# Substitutions in a minibinder against a bacterial PX domain-containing protein

The target, a bacterial PX domain-containing protein or one domain of it: MEKTYIDFTDLQTLLFERKQIVDLIDNSELWRQIPLPHRFAIVESSEFVTLMGESFTEHARHMLENEIEAMVATIH

The starting design, an 82-residue minibinder: PSIREIARISSVTAKRVVDLVRKGGDGKGVLKDALDNNGVEMPDDTLDKVIAIAQTMVDNGDERKAFDYMFNVLLVSIVKAQ

Computed backbone of the complex, before any changes:
Amino acid sequence: MEKTYIDFTDLQTLLFERKQIVDLIDNSELWRQIPLPHRFAIVESSEFVTLMGESFTEHARHMLENEIEAMVATIH
Amino acid sequence: PSIREIARISSVTAKRVVDLVRKGGDGKGVLKDALDNNGVEMPDDTLDKVIAIAQTMVDNGDERKAFDYMFNVLLVSIVKAQ
Repeated sequence: MEKTYIDFTDLQTLLFERKQIVDLIDNSELWRQIPLPHRFAIVESSEFVTLMGESFTEHARHMLENEIEAMVATIH
Repeated sequence: PSIREIARISSVTAKRVVDLVRKGGDGKGVLKDALDNNGVEMPDDTLDKVIAIAQTMVDNGDERKAFDYMFNVLLVSIVKAQ
């Protein structure tokens, strides 16, 4: 079985990338400044799934869907 | 692979590692075994640095931060190996 080699530099890069995306999504003001089609493109990319994992990706997609549903409910 | 299972493994392992770091036990060995079992080869000097960071957090009385750090180390590493 071939293992994935992860040294400290690799690890710090992975941790930083994850933290930036988590912080962006948790800060709804900054996240909402990204146009909605781009936010969907980000959370559906294979790069995002690889970096964040399917569980967090599903959470991020669900947050976007809830935002749209809330906007629709407000208009009605 | 199940991302929920990876998260469960990462959480359980992170708890064990932090508990051992607090007690002066072999947290490094538990971390290495969990990574090896999940397709990650992490060099010994990297394991030492990761454990030292968690130890500093425990020594400062911030075990929640140590757990969060260790959980994230395990999660990003195992996901990368998939």

In the starting model, the binder's loop between helices 2 and 3 ran alongside the target's N-terminal stretch, K3 to D7. Binder helix 3 met the target's F8, while helix 4 covered its L11, L14, L15 and R18.

All structures and binding outcomes here were computed, and none was measured. Each step made substitutions in the incumbent, the best design so far, and was compared with it.

## Step 1: E41A/V76Y

E41A/V76Y appeared detrimental to predicted binding. The binder's E41 had lain against target K3 and Y5, with backbone hydrogen bonds to T4 and I6, while V76 rested on target L14, L15 and R18. Alanine offers less surface and tyrosine needs more room, but the variant could not be placed reliably, so either explanation was conjecture. The starting design stayed.

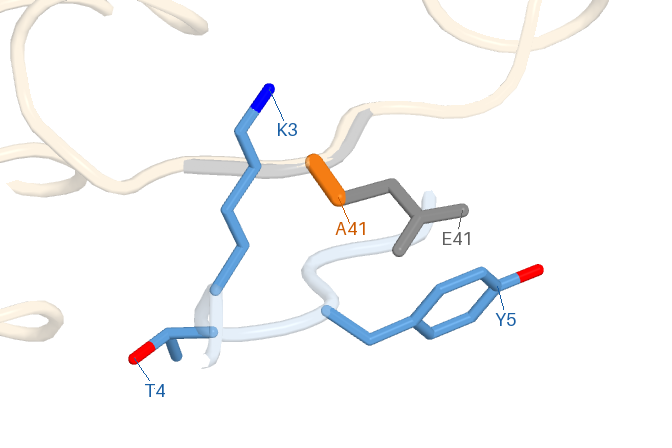
E41A overlaid on the earlier pose near target K3, T4 and Y5, with the old side chain gray, the new one orange and target residues blue. Here and below, any dashes link polar atoms that lie close in one sampled model; only those that persist from model to model count as bonds in the text.

## Step 2: E41W/V73W

Where E41W/V73W was made, the binder's predicted affinity slipped. Its V73 had nestled against target L11 and L15, where tryptophan may have been too bulky. With a second tryptophan in the loop and no trustworthy model of the complex, the cause remained open. Neither was kept.

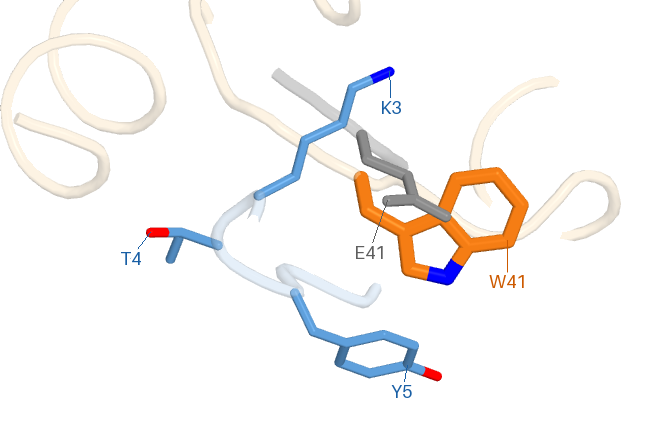
E41W beside target K3, T4 and Y5.

## Step 3: V40F/E41Q

Variant V40F/E41Q was predicted to be strongly affinity-lowering and was dropped. The binder's V40 had sat against target I6, right beside the backbone pairing. A phenyl ring could have pushed the chains apart, although the variant's position was too uncertain to show this or to clear the glutamine.

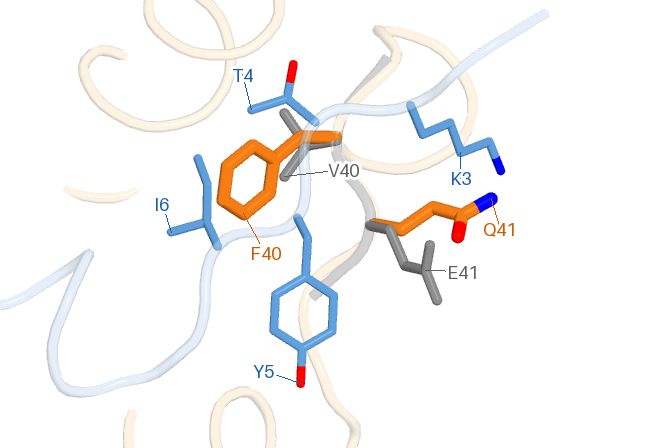
V40F/E41Q superimposed on the earlier pose, with target K3, T4, Y5 and I6.

## Step 4: K49V/V76W

K49V/V76W appeared harmful to computed binding and was discarded. The binder's K49 had leaned on target F8, a contact that lysine's long hydrocarbon stem suits and valine might not reach. Tryptophan at binder position 76 repeated the aromatic enlargement of step 1. Again no dependable pose emerged, leaving crowding a suspicion.

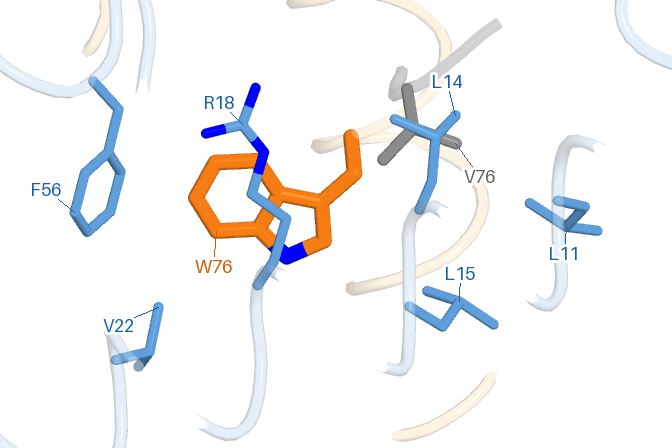
V76W among target L11, L14, L15, R18, V22 and F56.

## Step 5: D36M/M42I/P43F/L75M

With D36M/M42I/P43F/L75M, modelled affinity fell. Methionine removed the charge behind binder D36's salt bridge to target K3, and phenylalanine replaced a rigid proline that had rested on target Y5 and D7. The binder's M42 and L75 had only grazed the target. The complex was too uncertain to apportion blame, and the starting design remained the incumbent.

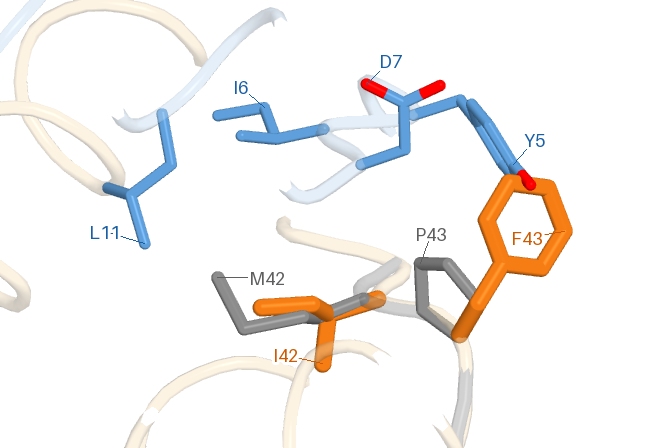
M42I and P43F set onto the earlier pose near target Y5, I6, D7 and L11.

## Step 6: A7S/L75Y

Variant A7S/L75Y was predicted to be strongly affinity-enhancing. The binder's L75 had merely brushed target R18, whereas Y75 lay against target G53 and hydrogen-bonded to the backbone of T50 and G53. Tyrosine's length and hydroxyl suit such exposed backbone groups.

Binder position 7 made no lasting contact before or after, and V76 lost its packing against target R18. Tyrosine was therefore the likelier contributor, though it was not tested alone. This variant became the incumbent.

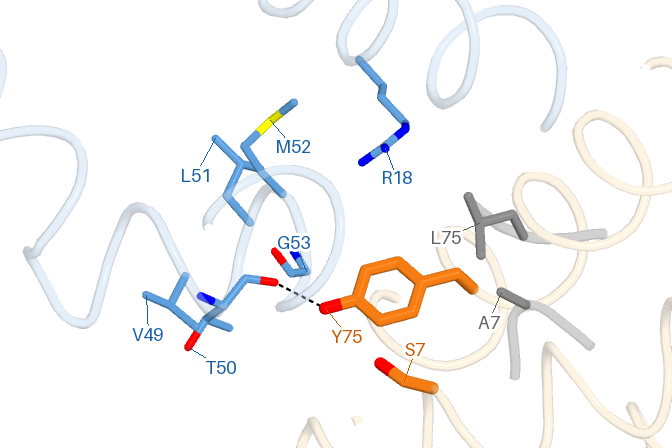
L75Y and A7S, with target R18 and V49 through G53.

## Step 7: I3L/V79E

I3L/V79E appeared severely detrimental to predicted binding. The binder's I3 had packed against target V49 and T50, but leucine only skimmed T50. Glutamate at binder position 79 lost valine's faint touch on the same threonine.

Binder V76 regained target R18, but Y75 lost its hydrogen bonds, and the salt bridge from binder R4 to target E54 disappeared. The substitutions seemed to have unsettled neighboring contacts, and both were rejected.

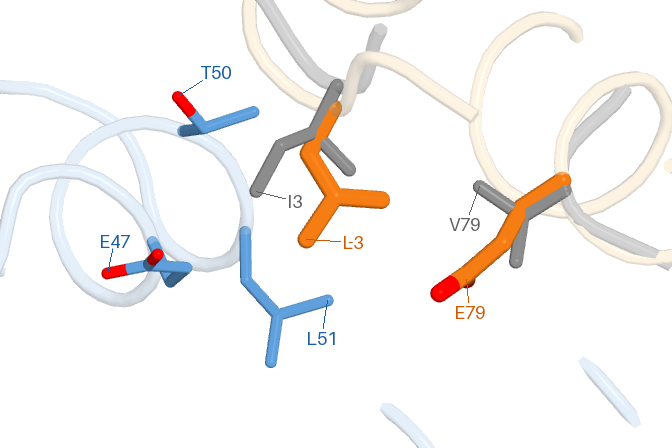
I3L/V79E near target E47, T50 and L51, with the old binder overlaid on the new pose.

## Step 8: I53L/Y69L

Where I53L/Y69L was introduced, expected affinity dropped sharply. The binder's I53 had packed against target F8, which leucine scarcely reached. Replacing Y69 also removed a marginal contact with target L15. Isoleucine and leucine are equally large but branch differently, so shape may have mattered at F8. The incumbent stood.

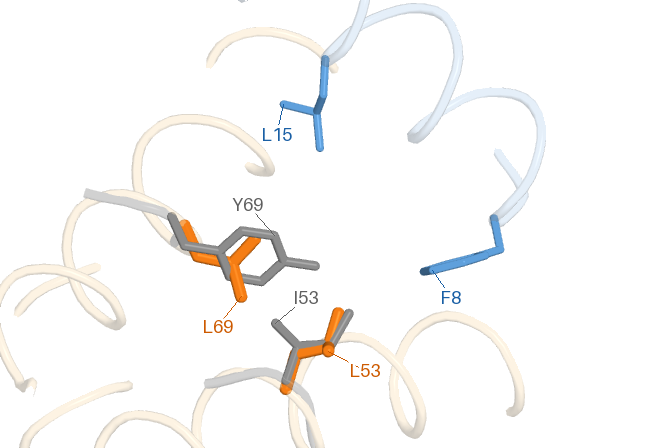
I53L/Y69L with target F8 and L15.

## Step 9: T46Y/A81K

Variant T46Y/A81K was computed to be strongly affinity-lowering. The binder's small T46 had fitted against target D7 and F8 and hydrogen-bonded to the F8 backbone, an arrangement tyrosine would struggle to copy. Binder A81 had hardly met target T4. No credible pose was available to test this reasoning, and the pair was set aside.

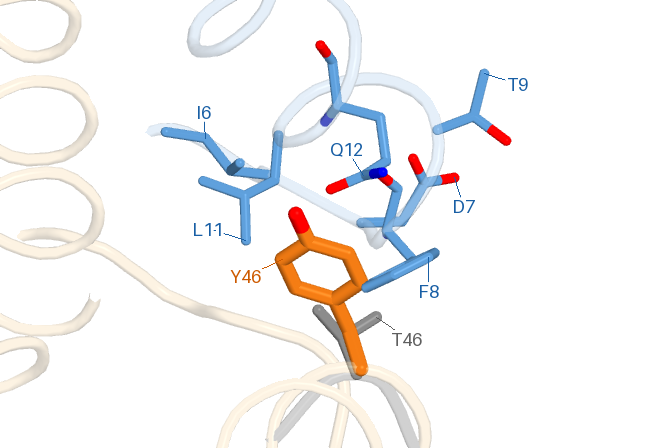
T46Y placed on the earlier pose among target I6, D7, F8, T9, L11 and Q12.

## Step 10: I3S/D36E

I3S/D36E appeared beneficial to predicted binding. Serine at binder position 3 gave up isoleucine's contact with target T50 but stayed against V49 and added a hydrogen bond to its backbone. Meanwhile, binder D36's salt bridge with target K3 dwindled to a glancing contact from E36. The new hydrogen bond offered the more plausible explanation, and both substitutions entered the incumbent.

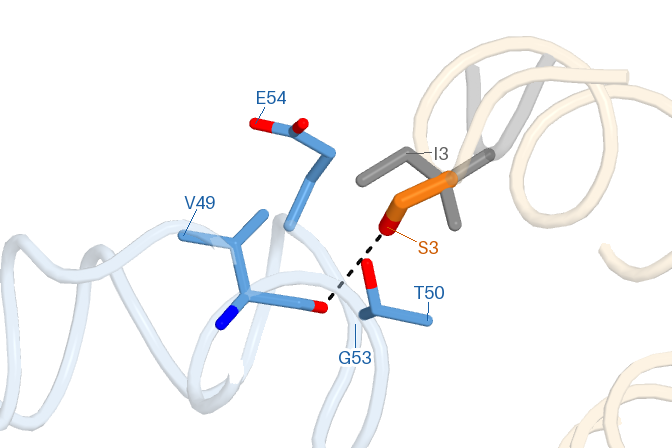
I3S beside target V49, T50, G53 and E54.

## Step 11: P43Y/K49Q/Y75F/A81I

With P43Y/K49Q/Y75F/A81I, modelled affinity fell steeply. Several binder contacts were added: Y43 gained packing and a backbone hydrogen bond with target I6, I81 settled on target T4, and E41 formed a salt bridge with target K3. Binder Q49 still met target F8.

However, binder K80 left target I6, and F75, lacking a hydroxyl, kept its packing on target M52 and G53 but lost the hydrogen bonds to T50 and G53. Those losses may have outweighed the gains, and nothing was retained.

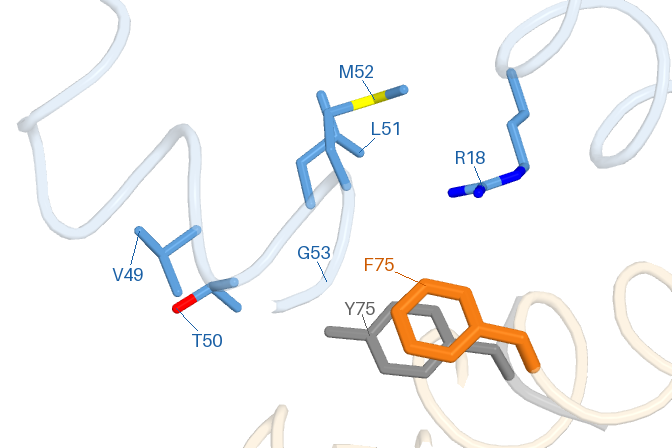
Y75F with target R18 and V49 through G53.

## Step 12: E41Q/K49R/Y69K/A81L

Variant E41Q/K49R/Y69K/A81L was predicted to be markedly affinity-lowering and was not adopted. Binder Q41 preserved glutamate's packing and backbone pairing, R49 still lay on target F8, and K69 grazed target L15 as tyrosine had. Binder L81 and V79 even gained packing on target T4 and T50, respectively. The contacts did not explain the decline.

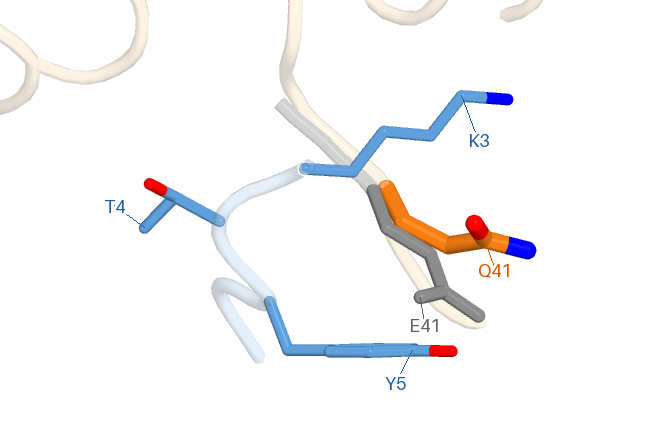
E41Q alongside target K3, T4 and Y5.

## Step 13: N72E/S77A

N72E/S77A appeared inconsequential for predicted binding. In this incumbent, binder N72 only brushed target L15 and R18, and glutamate did the same without forming a salt bridge to the arginine. Binder S77 had lightly touched target I6 and L11, and alanine touched only I6. Little changed at the interface, and the incumbent was kept.

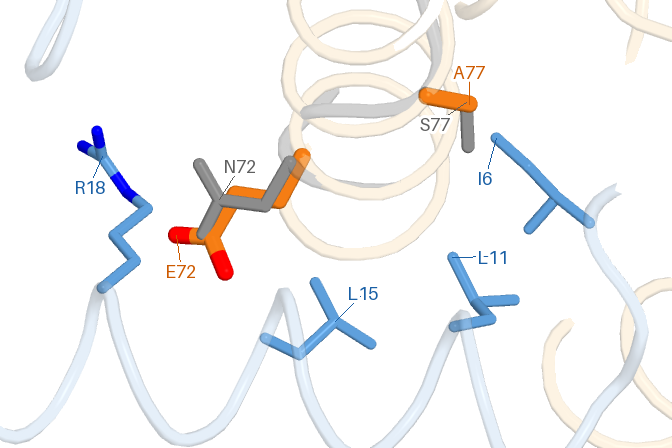
N72E/S77A near target I6, L11, L15 and R18.

## Step 14: S7A/Y75F

Where S7A/Y75F was made, computed affinity slipped a long way. The binder's S7 had by now been skimming target G53 and E54, and alanine lost that touch. Binder F75 packed on target R18 as well as M52 and G53, but again the hydrogen bonds to the target backbone vanished. Together with step 11, this suggested that the tyrosine hydroxyl mattered, though neither step isolated it. S7 and Y75 stayed.

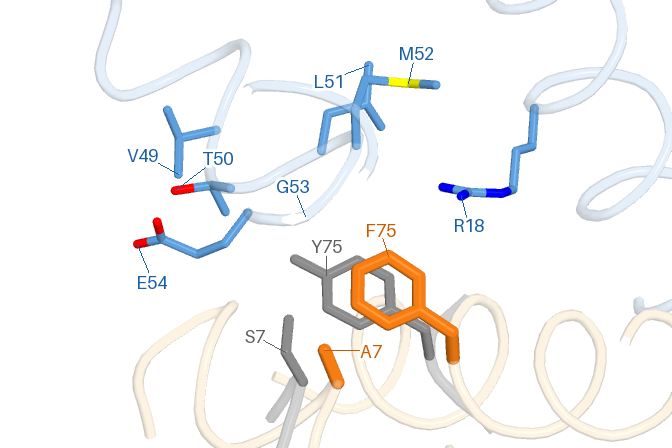
Y75F and S7A, with target R18 and V49 through E54.

## Step 15: S7E/G39P/E41Y/V50T

Variant S7E/G39P/E41Y/V50T was predicted to be affinity-enhancing. The binder's longer E7 reached target E54 and S55, packing on both and hydrogen-bonding to their backbone and the S55 side chain. Binder P39 added packing on target K3 while preserving the backbone bond to T4. Binder Y41 kept glutamate's contacts, and the new threonine at position 50, like valine, hardly touched target L11.

Elsewhere, binder S3 switched its hydrogen bond from target V49 to E54, and A81 packed on target T4. E7 made the most visible addition, but the credit could not be divided. All four substitutions were carried forward.

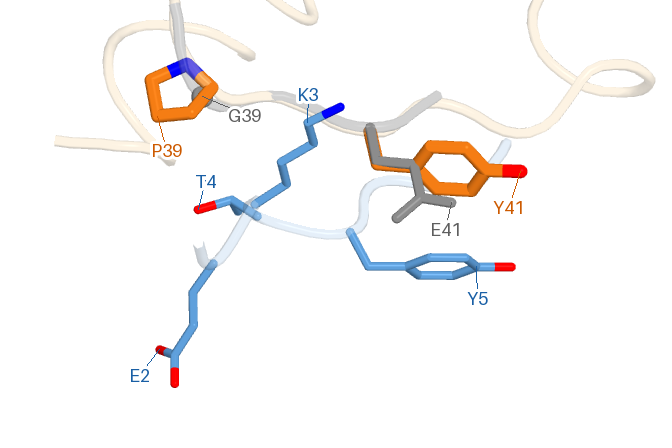
E41Y and G39P along target E2, K3, T4 and Y5.

## Step 16: Y41V/K49R/I53M/A81L

Y41V/K49R/I53M/A81L appeared highly unfavorable for modelled binding. Binder V41, R49 and L81 retained their predecessors' contacts, but M53 made only slight contact with target F8, echoing leucine in step 8.

Binder S3, P39 and P43 lost contacts with target E54, K3 and D7, respectively. Binder R4 gained a salt bridge to target E58, and M42 and T46 engaged target I6, evidently without compensating. The incumbent held.

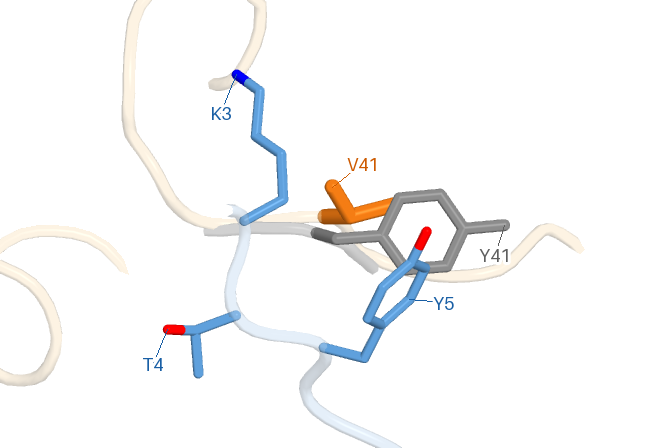
Y41V next to target K3, T4 and Y5.

## Step 17: Y41P/Y75R/K80W/A81S

With Y41P/Y75R/K80W/A81S, expected affinity plunged. Proline lacks the amide hydrogen that binder position 41 could donate to the target backbone. Arginine replaced the ring and hydroxyl of binder Y75, tryptophan added bulk where K80 had lain on target I6 and L14, and serine altered A81's contact point with target T4. Any of these might have hurt, but the variant had no well-defined pose. It was rejected.

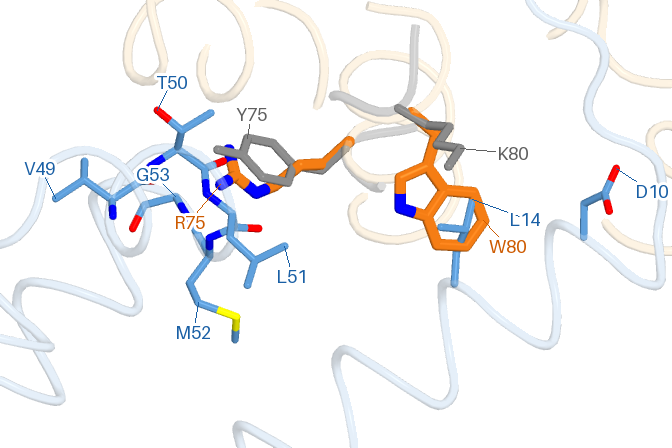
K80W and Y75R mapped onto the earlier pose, with target D10, L14 and V49 through G53.

## The final design

The best design was the incumbent from step 15: PSSREIERISSVTAKRVVDLVRKGGDGKGVLKDALENNPVYMPDDTLDKTIAIAQTMVDNGDERKAFDYMFNVLYVSIVKAQ

It differed from the start by I3S, A7E, D36E, G39P, E41Y, V50T and L75Y, and its predicted binding was far better. Its confidently modelled interface included a salt bridge from binder E36 to target K3 and a hydrogen bond from binder N72 to target R18.

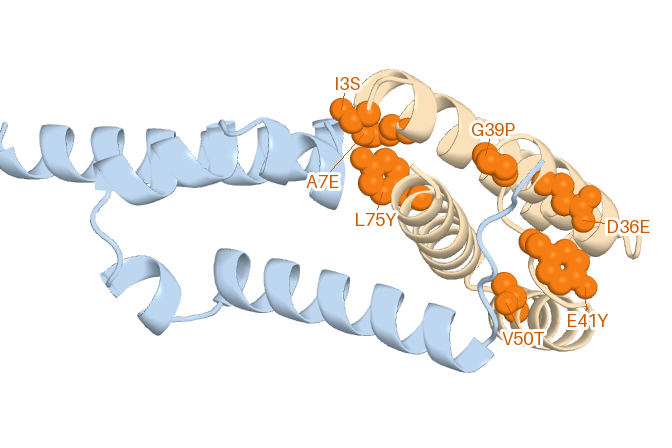
The final complex, with the target pale blue, the binder pale orange and side chains that differ from the start as orange spheres.

## What this target wants from a binder

The predictions favored a binder loop paired backbone to backbone with target T4 and I6, through positions 39 and 41. Proline fitted at 39, while 41 held the pairing with several side chains, tyrosine among them. An acidic residue at 36 could reach target K3.

Around target F8, they favored a small hydrogen-bonding threonine at binder position 46, lysine's long stem at 49 and isoleucine at 53. Compact valines at 40, 73 and 76, together with K80, covered the target's I6, L11, L14 and L15.

At the target's V49 to S55 patch, the favored designs supplied hydrogen-bonding side chains: tyrosine at binder position 75, serine at 3 and glutamate at 7.

The predictions discouraged aromatic bulk at binder positions 40, 46, 73, 76 and 80, proline at 41, leucine or methionine at 53, and loss of the Y75 hydroxyl. Because substitutions always came in groups, each of these preferences remained an inference.